# Substitutions in a minibinder against Channa argus galectin

The target is galectin from Channa argus: MLKTTFRAGQTLTIGGVPTLKAEDFSVNICTDDNNIALHVNPRFQYHDDKKKVVFNSCQGGSWEQEIREGEFPFFHGTEFKIVIKFNGKDFVVTFSDGTNVVFLNRIGLEEYPFINIHGDCSITSFNIV

The starting minibinder: LIDPRKNYYMFYQKEIGGKTYVVIYNGQKKTATVLVDGVFKIEGPNEEFTDEEVEKALEKAQQ

The two are predicted to dock like this:
């Protein structure tokens, strides 16, 4: 499987559009499906969550402590940008409204080989520098 | 946590001849879109996100 490695010192920029009836989607920076260093999950509607962005990590298949701080700068049918700066010890996630959330690199690797997105959006741009 | 019933995206980025090529794989549509320096170049069928299919998409985008 091809790898697009995201390394400490780099910045990832993702552009996309939530679908007109989107419930949620997630951006995942990982080594595999059971080990996710950064899970960024905008939730228009997910169980009892309405317009919340949830951050978490997953180690050995077990989800860890959720972080729920920040605004919800996403709108159905409207382009968003998510900018992720990987500093080594943490990720700084910046949204379209310029707000950001700092999330610790709990797994602690200097690089992650896989980036994927799941859920209710169309992705229109992707860039690592 | 890939659910095969939901859409998903995979990504590949490569520098070729001083330009940045990005392949965006859409698992629901079974397509690959190639951007060159951030600008749409081509989109075509791509049944799976394999080395061979990605290299074919990159080759077409260089034409």
């Amino acid at each position: 499987m091809l790898k697009t490695t995201f390394r400490a010192g780099q910045t990832l920029t993702i552009g996309g559009v939530p679908t007109l009836k989107a419930e949620d989607f997630s951006v995942n920076i990982c080594t595999d499906d059971n080990n996710i260093a950064l899970h960024v999950n905008p939730r228009f509607q997910y169980h009892d969550d309405k317009k919340k962005v949830v951050f978490n990590s997953c180690q050995g298949g077990s989800w860890e402590q959720e972080i729920r701080e920040g605004e919800f700068p996403f709108f159905h049918g409207t382009e968003f940008k998510i900018v992720i700066k990987f500093n080594g010890k943490d990720f700084v996630v910046t949204f379209s409204d310029g707000t950001n959330v700092v999330f610790l690199n709990r797994i602690g690797l200097e690089e992650y080989p896989f980036i994927n997105i799941h859920g209710d959006c169309s992705i229109t741009s992707f860039n690592i520098v | 946590l890939i659910d095969p019933r939901k859409n998903y995206y995979m990504f590949y980025q490569k520098e070729i001849g001083g330009k940045t090529y990005v392949v965006i794989y859409n698992g629901q549509k079974k397509t690959a879109t190639v951007l060159v320096d951030g600008v749409f170049k081509i989109e075509g069928p791509n049944e799976e996100f394999t080395d061979e299919e990605v290299e074919k998409a990159l080759e077409k985008a260089q034409q």

None of these binders has been made or tested, so every structure and binding effect is a prediction.

## L35R

L35, on the binder's third strand, rests against target S125. Following L35R, the binder is predicted to bind far less tightly than the starting sequence, which remains the parent sequence. Arginine hydrogen-bonds to the backbone of target T124, but neither it nor binder I24 now packs against S125. The new bond may be poor compensation for that lost fit.

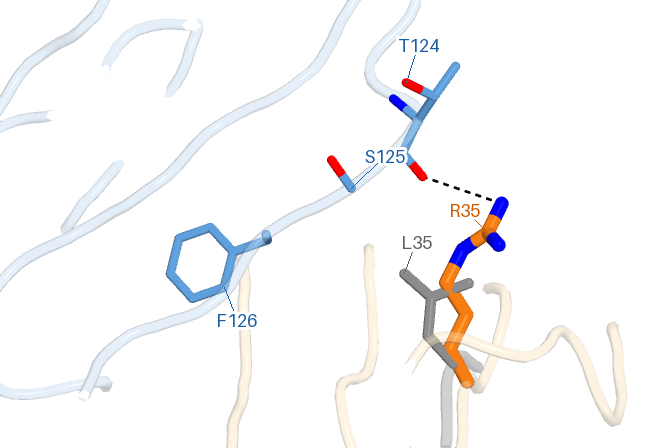
L35R beside target T124, S125 and F126, with the old side chain gray, the new one orange and target residues blue. Each close-up shows one of several predicted models, with close polar atoms joined by dashes; the description keeps to bonds found in a majority of the models.

## L1F

The binder's first residue, L1, only grazes target D33 and H118. With L1F, the predicted interaction is essentially undisturbed, and the parent sequence stays. Phenylalanine just brushes H118, suggesting that this loop tip contributes little.

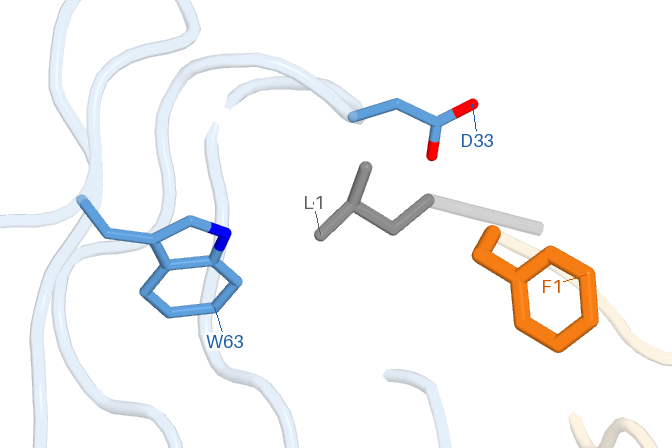
L1F with target D33 and W63.

## F11M+V22M+V54T

F11, on the binder's first strand, nestles among target I115, N116, I117, I123 and F126 and makes a backbone hydrogen bond to T4. Binder V22, on the second strand, meets F126, while V54 in the helix meets target L2.

Carrying F11M+V22M+V54T, the binder is greatly impaired in predicted binding, and no reliable complex emerges. Losing the well-surrounded ring is a plausible cause, though the three effects cannot be separated.

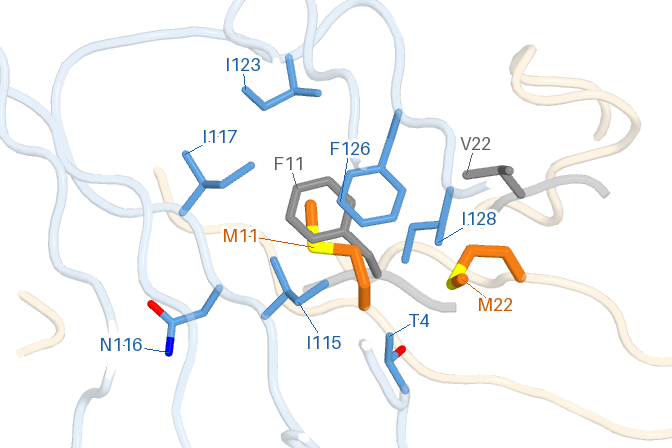
F11M and V22M with target residues including I115, I117, I123 and F126.

## K6F+Y9Q+L35E

Binder Y9, on the first strand, pairs its backbone with target I117, lies against I117, S122 and I123, and hydrogen-bonds to the backbones of C121 and I123. Binder loop residue K6 skims target D24, and binder L35 meets S125.

Following K6F+Y9Q+L35E, the binder is expected to bind much less tightly. Its placement becomes uncertain, perhaps because the tyrosine's broad contact and the leucine's nonpolar surface disappear together.

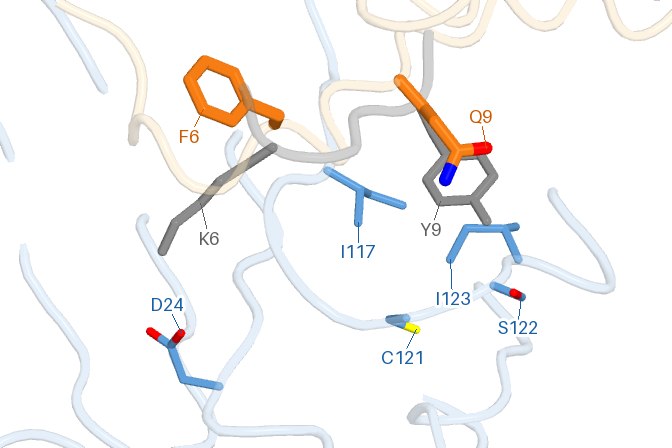
Y9Q and K6F with target D24, I117, C121, S122 and I123.

## Q13H

Q13, further along the binder's first strand, makes a backbone hydrogen bond to target T4, touches I128 and bonds to the I128 backbone. Due to Q13H, the predicted interaction is severely undermined, leaving no dependable binding arrangement. A rigid imidazole may be unable to reproduce the bonding geometry of glutamine's flexible amide.

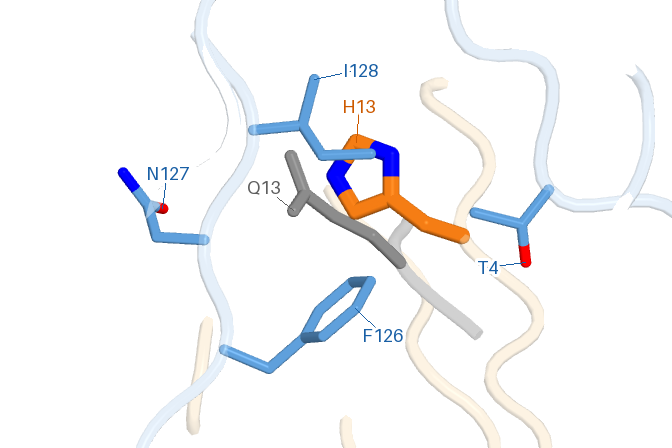
Q13H with target T4, F126, N127 and I128.

## Y12S

On the same strand, binder Y12 leans on target L2. Carrying Y12S, the binder is predicted to be far weaker than the parent sequence. Serine makes a backbone hydrogen bond to target T4, but both it and binder D51 lack the earlier packing against L2. That leucine probably needs a larger partner to cover it.

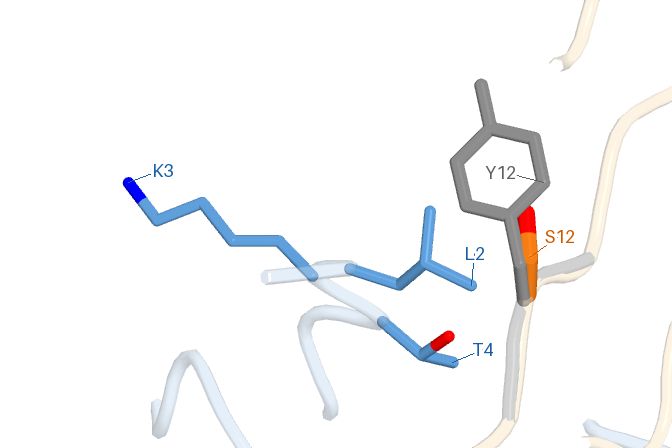
Y12S with target L2, K3 and T4.

## F11P

This design changes only binder F11, the ring surrounded by target I115, N116, I117, I123 and F126. Following F11P, modelled binding is far weaker. Proline still reaches I115, I117 and F126, but loses N116, I123 and the bond to T4. Its small ring and missing backbone NH likely suit neither the hydrophobic patch nor the strand.

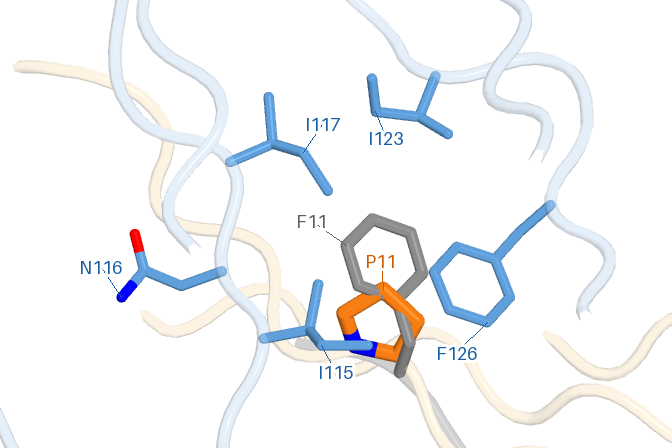
F11P with target I115, N116, I117, I123 and F126.

## K6H

Binder K6 makes only glancing contact with target D24. Due to K6H, the computed interaction is strongly undermined. Histidine finds no lasting partner, binder F11 loses its contacts with target T4 and N116, and binder I24 leaves S125. The loop may help seat the neighboring strand, since its own light contact hardly explains the drop.

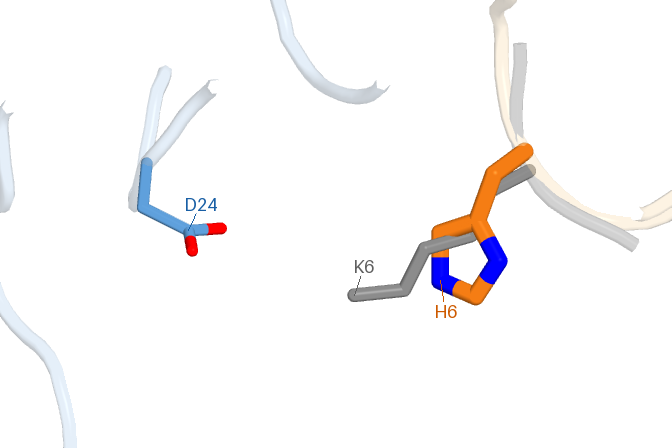
K6H with target D24.

## I2P+Y9R+F49D

In the binder's loops, I2 brushes target D33 and H118, and F49 brushes target L2. Binder Y9 lies across I117, S122 and I123. Carrying I2P+Y9R+F49D, the binder is heavily impaired in predicted binding.

Arginine keeps the pairing with target I117 and bonds to the G119 and C121 backbones, but gives up S122 and I123. Binder P2 has no stable contact, and D49 grazes target M1. The lost aromatic packing may matter, although any of the three substitutions could contribute.

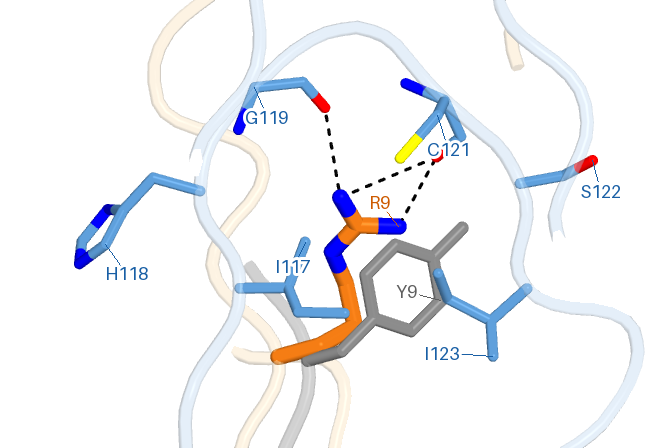
Y9R with target I117, H118, G119, C121, S122 and I123.

## I2N+D3G+I24L

Binder I2 and D3 lightly touch target H118, with I2 also near D33, while I24 on the second strand rests on target S125. Following I2N+D3G+I24L, the binder is expected to hold the target far less tightly. No trustworthy complex is available to explain why, though a looser loop or altered branching at position 24 could be involved.

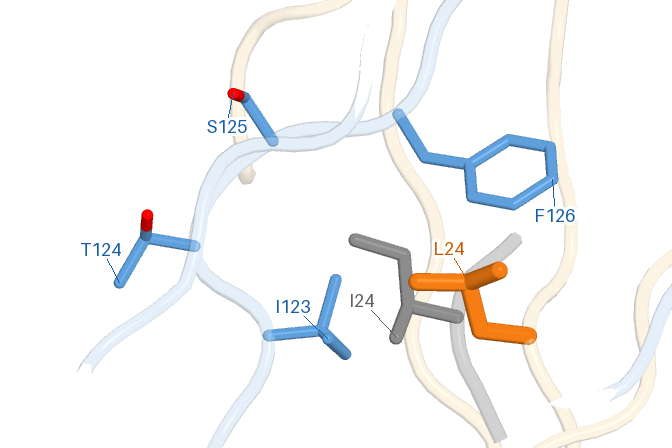
I24L with target I123, T124, S125 and F126.

## D51E

D51, in the binder's helix, touches target L2 and hydrogen-bonds to its backbone. Due to D51E, the predicted interaction is reinforced, and this design becomes the parent sequence.

Glutamate keeps the L2 packing without the hydrogen bond. Elsewhere, binder K6 settles against target G119 and D120, and binder D3 gains a backbone bond to H118, while binder Q13 loses its bond to T4. The longer side chain may let the whole binder sit more favorably.

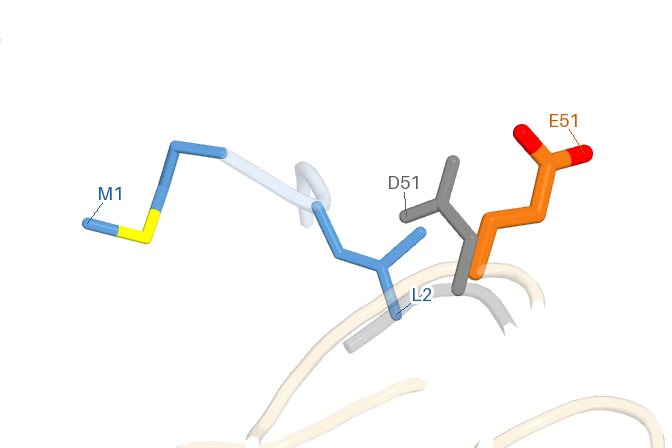
D51E with target M1 and L2.

## K6R+Y9Q+F11L

Binder K6 now forms salt bridges with target D24 and D120, while Y9 and F11 cover the target's patch around I117 and I123. Carrying K6R+Y9Q+F11L, the binder falls far below the parent sequence in predicted binding and has no reliable placement. Arginine preserves the charge, so losing both aromatic rings seems the likelier cause.

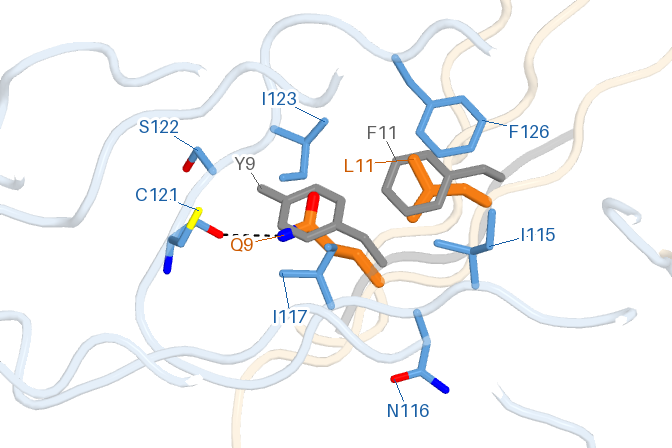
F11L and Y9Q with target residues including I115, I117, I123 and F126.

## N7F+M10Q+L35T

On the binder's first strand, N7 pairs its backbone with target G119 and bonds to the C121 backbone, while M10 skims target M1, I115 and N116. Binder L35 meets S125.

Following N7F+M10Q+L35T, predicted binding is much weaker. Glutamine keeps the same light contacts, but phenylalanine loses both bonds and merely grazes target H118, and threonine has no steady partner. Frayed strand pairing and lost packing may both contribute.

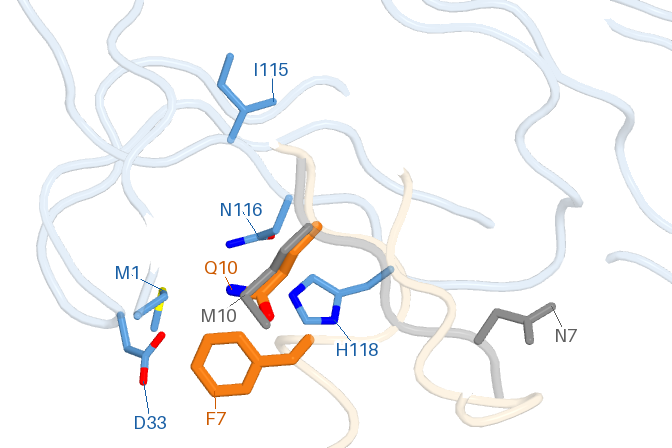
N7F and M10Q with target M1, D33, I115, N116 and H118, the old binder laid onto the new pose.

## L1F+M10I+F11D

Binder L1 and M10 touch the target only lightly, whereas F11 occupies its hydrophobic patch. Due to L1F+M10I+F11D, the modelled interaction is badly undermined, with no convincing bound arrangement. L1F alone is about neutral in the starting sequence, and a charged aspartate among nonpolar side chains is the main suspect, though M10I is never tried alone.

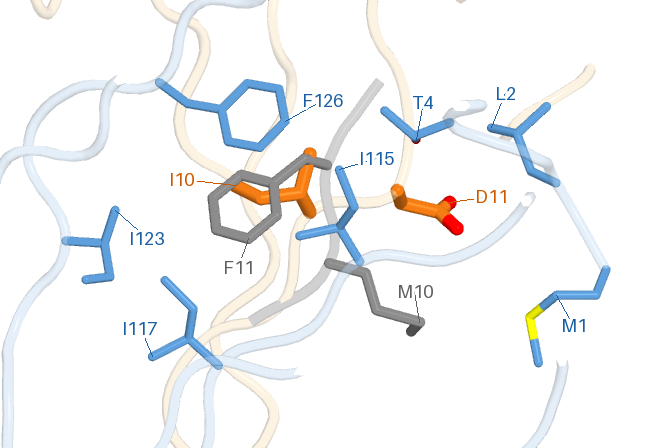
F11D and M10I laid onto the earlier design's pose, with target residues including M1, I115, I117, I123 and F126.

## Q28R+G44M+N46M

Binder Q28 and N46 lie in loops and G44 on the fourth strand, all without lasting target contact. Carrying Q28R+G44M+N46M, the binder is improved in predicted binding, and all three join D51E in the parent sequence.

The new residues do not steadily touch the target either, and binder K6 loses its salt bridge to target D24. The contacts do not explain the gain, which might come from an effect on the binder's own fold.

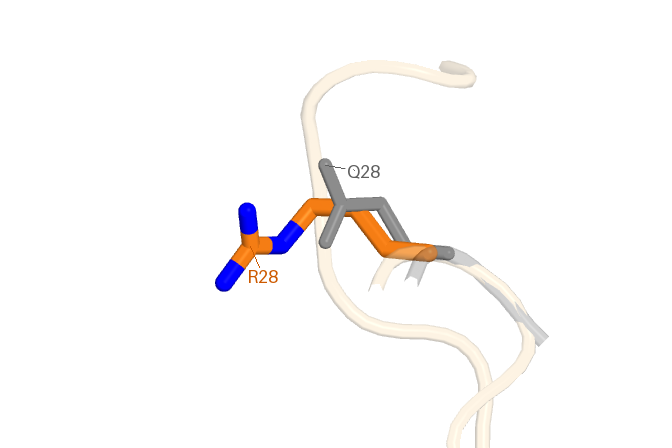
Q28R, with no target residue close enough to draw.

## F11V

Binder F11 still contacts target I115, N116, I117, I123 and F126. Following F11V, the binder is predicted to bind far less tightly than the parent sequence. Valine retains the backbone bond to target T4 but packs only against F126. Being hydrophobic and suited to a strand is apparently insufficient without the ring's reach.

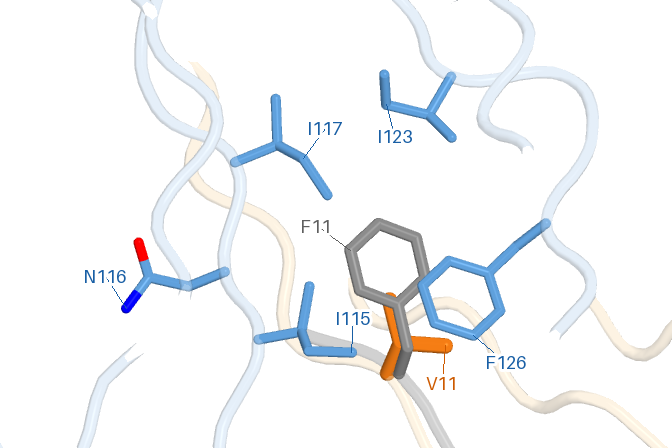
F11V with target I115, N116, I117, I123 and F126.

## Q13V+V22Q+E51N

Binder Q13 bonds to target T4 and I128, V22 meets target F126, and E51 rests on target L2. Due to Q13V+V22Q+E51N, the predicted interaction is undermined. Valine trades Q13's contacts for packing against F126, glutamine leaves F126 to hydrogen-bond with target N127, and asparagine stays on L2. The new contacts seem not to repay those lost, though no single substitution can be blamed.

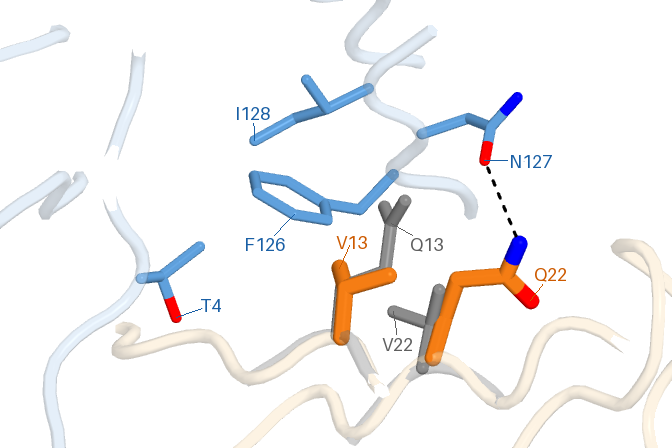
Q13V and V22Q with target T4, F126, N127 and I128.

## What this galectin wants from a binder

The best design carries Q28R+G44M+N46M+D51E and is predicted to bind far better than the start, with a confidently modelled interface.

Its sequence: LIDPRKNYYMFYQKEIGGKTYVVIYNGRKKTATVLVDGVFKIEMPMEEFTEEEVEKALEKAQQ

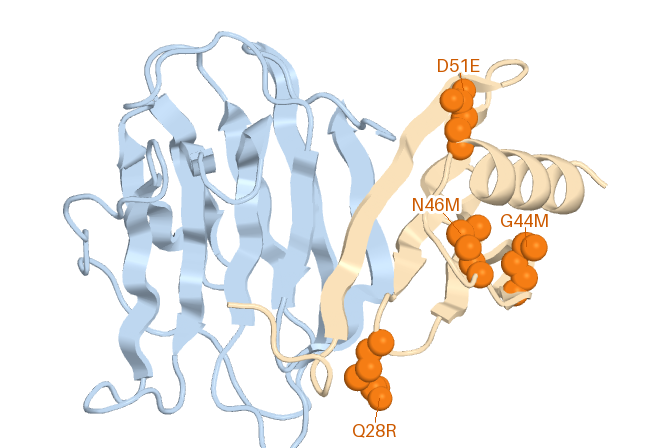
The final complex, with the target pale blue, the binder pale orange and side chains that differ from the start as orange spheres.

The predictions favor a binder whose first strand carries the interface, with N7 and Y9 pairing their backbones with target G119 and I117. Aromatic side chains suit three binder positions: Y9 against target I117, S122 and I123, F11 in the patch formed by I115, I117, I123 and F126, and Y12 against L2. Glutamine is favored at binder position 13, where it reaches the backbone of target I128, and lysine at position 6, beside target D120.

Around that strand, the predictions favor keeping the binder's nonpolar V22 against target F126, and its I24 and L35 against S125. Binder F49, E51 and V54 gather around target L2, with glutamate preferred to aspartate at position 51.

The changes to avoid are shrinking the first strand's aromatic anchors, placing histidine at binder position 6 or 13, and trading close packing for an isolated hydrogen bond.